Q: What is the target?

A: An FAD-binding FR-type domain-containing protein from an Acidobacteriota bacterium. The site consists mostly of strands and neighbouring loops.

Q: The target sequence is: MTKEGPQELAVGSYTVEVIRCRDLSSTVRSFELRFIDLDCFEFEPGQSIAIEFTLEGSQYIRPYSIASPPRRDNTLEICARYNPGGPGTRFLWALKPGTRFTITGPQGSFLLQASRIRDCIFIAAGTGIAPLRSMLYAVLEREEEPHVTLLFGVRDQADCLYDEEFVALARRNKNFSYRTVLSRPSNGWAGLRGYVQHHVEDAVNNRTALDVYVSGMTEMVEEIRQMLLGLGLDESSIHYEKFS

The starting binder, a nanobody numbered sequentially, is: EVQLVESGGGLVQAGDSLRLSCTASGRTSNIFAVAWFRQAPGKEREFVSVILIGSRLTDYADSVRGRFSISADSAKNTVYLQMNSLKPEDTAVYYCAVADNSGSDGDYLPEDYDHWGQGTQVTVSS

This is the structural model for those sequences.
């Protein structure tokens, strides 16, 4: 019998079909994909896939974080920000339901901790929400019901990706707190203002036995990492992924 | 931590080839991608090529596509950049960089890379 050590999931190449494209904001679109010849795609929350495509005779490869949780079905979701100069965006924005293409994966080491159960804080900005959304669903299925906080920073309410979904999750799960931080809110916003960095200490709430997952721009991630260390968390409790 | 050492740079003539090496040491098990960037005098650091370690997929800047080839030898913890048909415009300091994680936007920018080598000079004379 073959003995497996700590599991590294096998990397494969798969044909997927677009089921649905949905605008999450004026600049962010999600893509729901179905595997053609695979009943279940195995991955760990936080991992990415790579898309291969051709534009005007040139080949390109672009990775995207998986935004959906691991499920016992043949679907996968990614989201992407529109970047006019980016080949990945040019390819993705031309997709229609029914279009087929190849993905390769899974890959990545920004992972939800599986070996211990502690309270979790997820801190995201922009499309950094994608891997954390995958993690959030997985954590909320845990029988231990650890306390979970999502601290999500965007400019305005229109930029709150997956907002209605997270509100609904917070209503259904007593152990989940969803906190949106708006840096440039429209009139009438009664919630948190500024940047997520300004609300980290409140979310930590004098705890050090936490796992904190941070996903966003480099400056945000570095600032939050230093704040968490100053609040007494050790390095092994701070997990992060940086976006440009 | 990961340490990166580049080698293989030098002075060559236009049309020549060079092979750069980037050897990683330390904690290498979490590496998602290895990339080459270059910086010419007075210019910003620009992307050259990348290999995704898990999938082995590769990508290239348009200015080098078809001339440069990136590969990995996992047994030696080394990534290579084979540079063929070199042009004076390829003159730069070449940097190896590693990323532990991917971003969701799918682009490769210098700020996405966590660890950098010290660089190796490539000079292409006309």

How are its mutants judged?

A: Every structure and effect here is computed, not measured. Each mutant is made from, and compared with, the best design so far.

Q: Binder A99, in CDR3, has no stable target contact. Does A99M leave affinity intact?

A: No, predicted affinity drops, and the binder has no reliable placement. The contacts don't explain why.

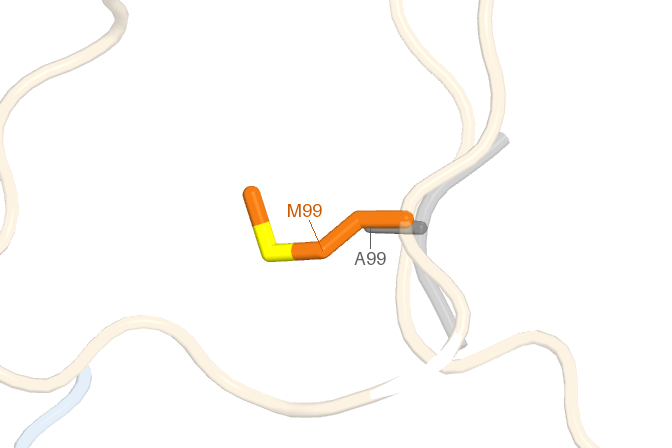
A99M, with no target residue near enough to draw; close-ups show old side chains gray, new ones orange and target residues blue. Throughout, dashed lines are the polar contacts of just the one model drawn; only those that persist from model to model count as bonds in the text.

Q: G103, in CDR3, grazes target S65, K242 and F243. Say what G103E does to the interaction.

A: It loosens the modelled interaction and leaves the pose uncertain. There may be no room for a charged side chain.

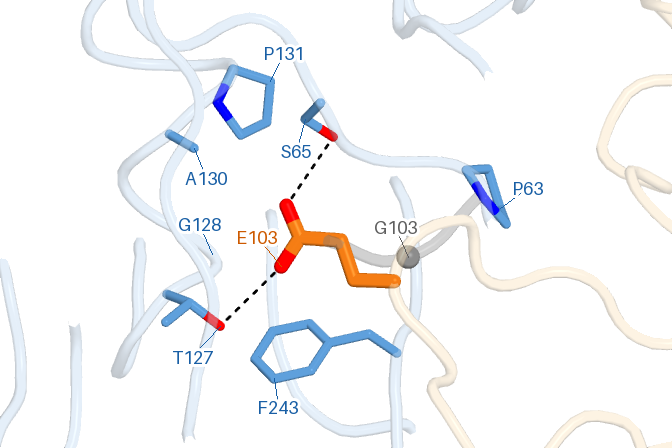
G103E with target P63, S65, T127 and F243.

Q: Y108, in CDR3, rests on target P63. What's Y108M likely to do to binding?

A: Likely diminish it, with no dependable pose. Aromatic rings stack well on proline, which flexible methionine may not reproduce.

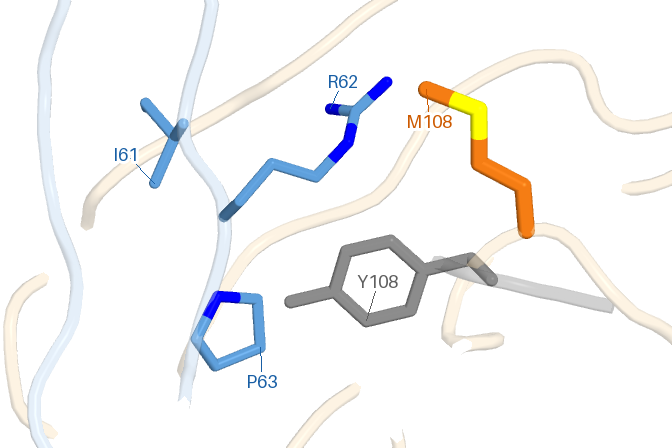
Y108M, overlaid on the earlier pose, with target I61, R62 and P63.

Q: D59, in CDR2, lies against target I61, hydrogen-bonds to its backbone and salt-bridges to R62. Does affinity survive D59F?

A: No, predicted affinity falls and the docking becomes unclear. Phenylalanine can make neither polar link, which probably explains it.

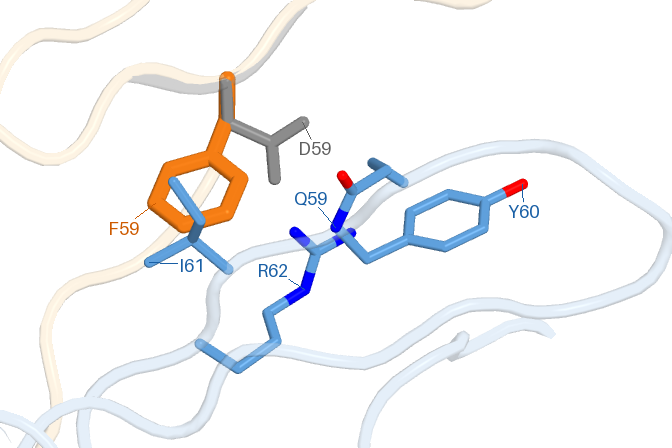
D59F, overlaid on the earlier pose, with target Y60, I61 and R62.

Q: Y113, in CDR3, makes no lasting target contact. Say what Y113F does to the interaction.

A: It greatly tightens the predicted interaction and is carried forward. F113 also stays off the target, and contacts elsewhere are lost, including binder N101's hydrogen bond to target F110. Removing the hydroxyl may help CDR3 settle, but the contacts don't account for the gain.

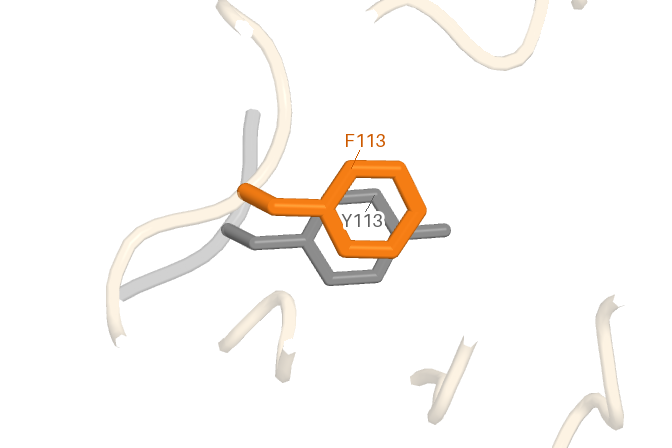
Y113F, with no target residue near enough to draw.

Q: D100, in CDR3, brushes target S109. What's D100Y likely to do to binding?

A: Likely enhance it, so it joins Y113F. Tyrosine also only brushes S109, but binder S29 and L57 gain packing against target E4 and E52 respectively, suggesting an indirect benefit.

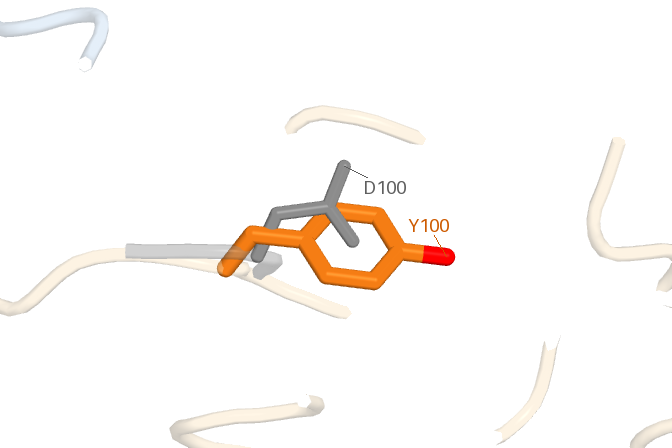
D100Y, with no target residue close enough to show.

Q: L109, in CDR3, skims target S244. Does L109E leave affinity intact?

A: Yes, predicted affinity is about the same, and leucine stays. Glutamate skims target N83 instead, so the position seems peripheral.

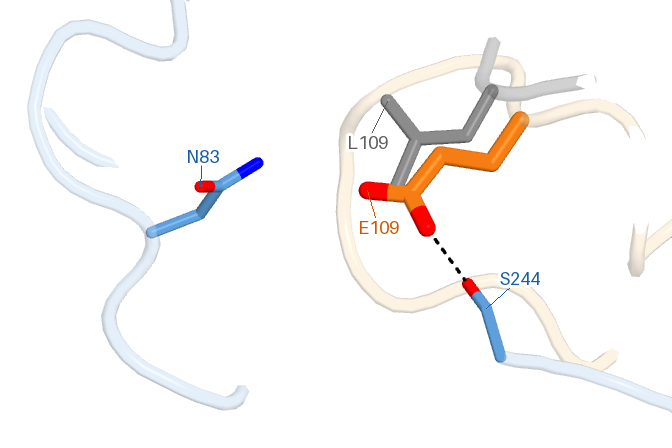
L109E with target N83 and S244.

Q: Binder Y108 now packs against target R62 and P63 and hydrogen-bonds to the I61 backbone. Say what Y108F does.

A: Nothing notable; the modelled interaction holds, and tyrosine stays. Phenylalanine keeps the packing without the hydrogen bond. Together with Y108M, this suggests the ring matters more than the hydroxyl.

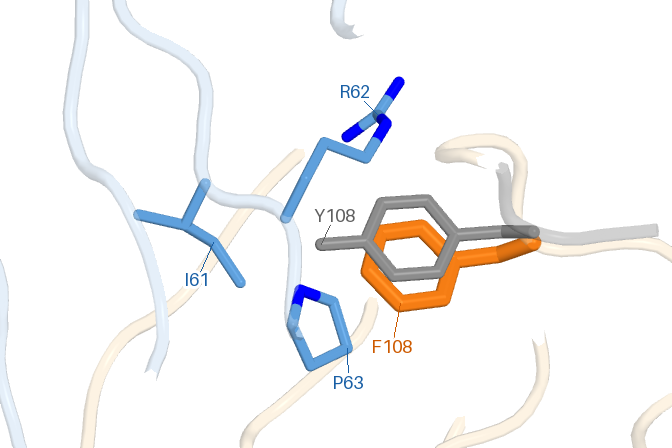
Y108F with target I61, R62 and P63.

Q: Binder A99 still has no stable target contact. What's A99M likely to do alongside D100Y/Y113F?

A: Likely nothing, so alanine remains. Methionine doesn't engage the target either. Its earlier cost apparently depends on the surrounding sequence.

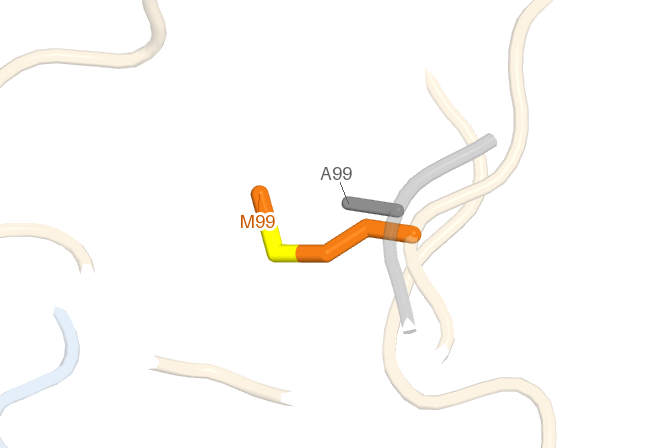
A99M in the newer design, with no target residue near enough to draw.

Q: L57, in CDR2, nestles against target E52, I61 and T104. Does L57F leave affinity intact?

A: No, predicted affinity drops sharply, and no trustworthy pose emerges. The patch probably suits branched leucine but cannot accommodate a larger, rigid ring.

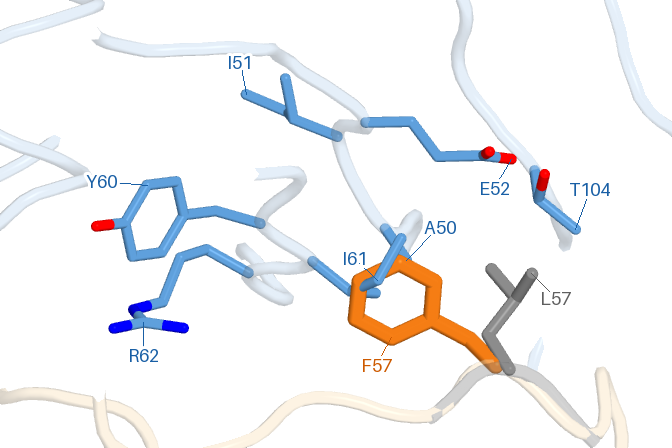
L57F, overlaid on the earlier pose, with target E52, I61 and T104.

Q: D114, in CDR3, lightly contacts target K242. Say what D114E does to the interaction.

A: Little; the computed interaction holds, and aspartate stays. Glutamate keeps the charge and the light contact, so its extra length seems unimportant.

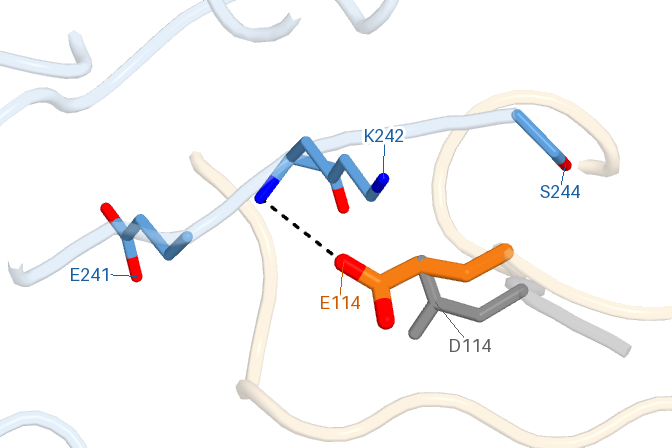
D114E with target E241, K242 and S244.

Q: S102, in CDR3, hydrogen-bonds to target S48 and S65 and sits against P63. What's S102K likely to do to binding?

A: Likely enhance it, and the substitution is kept. Lysine gives up those hydrogen bonds but lies along target P63, Y64 and S65, while its backbone bonds to E241. Binder N101 and S104 gain hydrogen bonds to target Y240 and S244 respectively. The long side chain may fill the space better and reseat the loop.

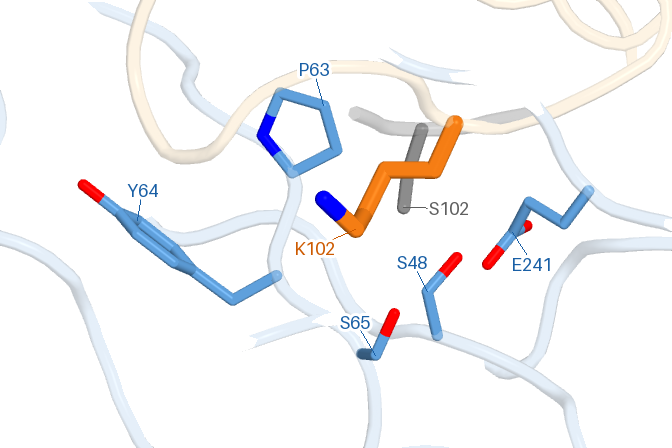
S102K with target S48, P63, Y64, S65 and E241.

Q: I53, in CDR2, just reaches target Q107. Does I53E leave affinity intact?

A: Yes, predicted affinity holds, and isoleucine stays. Glutamate touches Q107 just as faintly, which may be why the charge is tolerated.

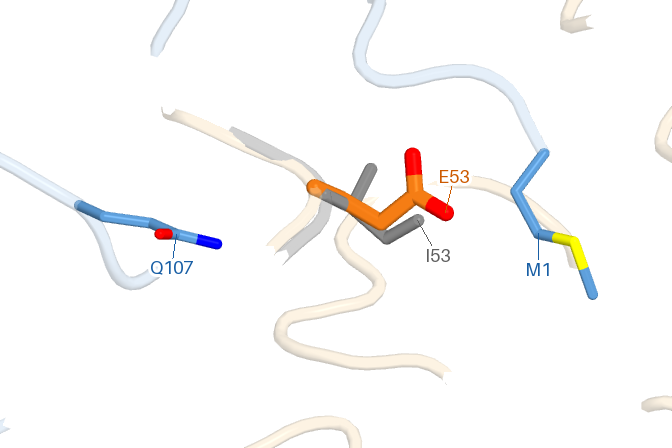
I53E with target M1 and Q107.

Q: S104, in CDR3, hydrogen-bonds to both the backbone and side chain of target S244. Say what S104L does.

A: It loosens the predicted interaction. Leucine packs against target P63 instead, and binder D105 loses hydrogen bonds to target R81 and N83. Greasy contact seems a poor trade for these polar links.

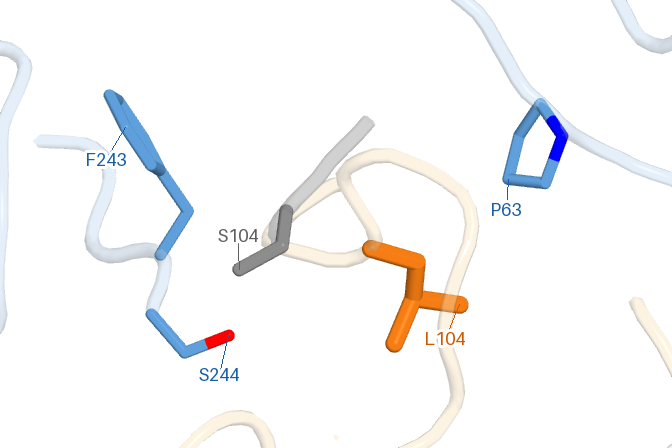
S104L with target P63, F243 and S244.

Q: From that same serine, bonded to target S244, what's S104F likely to do to binding?

A: Likely diminish it greatly. The ring also moves onto target P63, while binder K102 loses its bond to target E241 and binder D105 its packing on target Y64. As with leucine, the serine's bonds go, and the greater bulk probably disturbs the loop further.

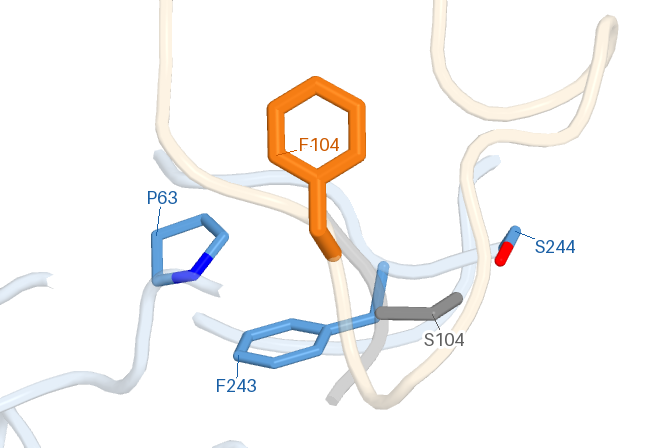
S104F with target P63, F243 and S244.

Q: Binder L109 still skims target S244. Does L109Y leave affinity intact?

A: Yes, predicted affinity barely changes, so leucine remains. Tyrosine hydrogen-bonds to target N83, but binder N101 and K102 lose their bonds to target Y240 and E241. Gains and losses may cancel.

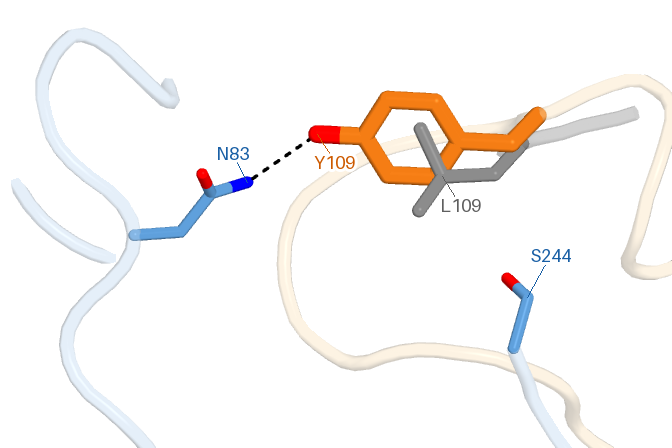
L109Y with target N83 and S244.

Q: Which design is best overall?

A: D100Y/S102K/Y113F, with a confidently modelled interface and far better predicted binding than the start: EVQLVESGGGLVQAGDSLRLSCTASGRTSNIFAVAWFRQAPGKEREFVSVILIGSRLTDYADSVRGRFSISADSAKNTVYLQMNSLKPEDTAVYYCAVAYNKGSDGDYLPEDFDHWGQGTQVTVSS

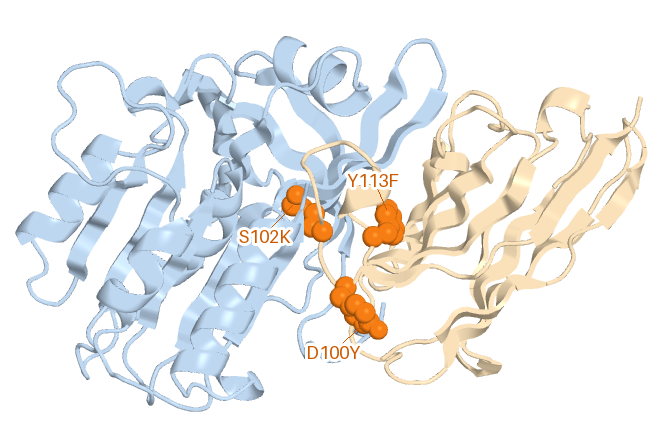
The final complex, target pale blue and binder pale orange, with changed side chains as orange spheres.

Q: What does this target want from a binder?

A: The predictions favor a close fit around target I61 to S65. In CDR2, that means leucine at 57 against target E52, I61 and T104, and aspartate at 59 pairing with target R62. In CDR3, it means lysine at 102 along target P63 to S65, glycine at 103, serine at 104 bonding to target S244, and an aromatic ring at 108 over target P63. Binder F32 and D105 also make extensive contacts, though no mutant tests them.

Tyrosine at binder position 100 and phenylalanine at 113 are favored despite little or no target contact, while 53, 109 and 114 tolerate the substitutions tried without gain. The predictions argue against phenylalanine at 57 or 59, glutamate at 103, bulky hydrophobic side chains at 104, and giving up the ring at 108.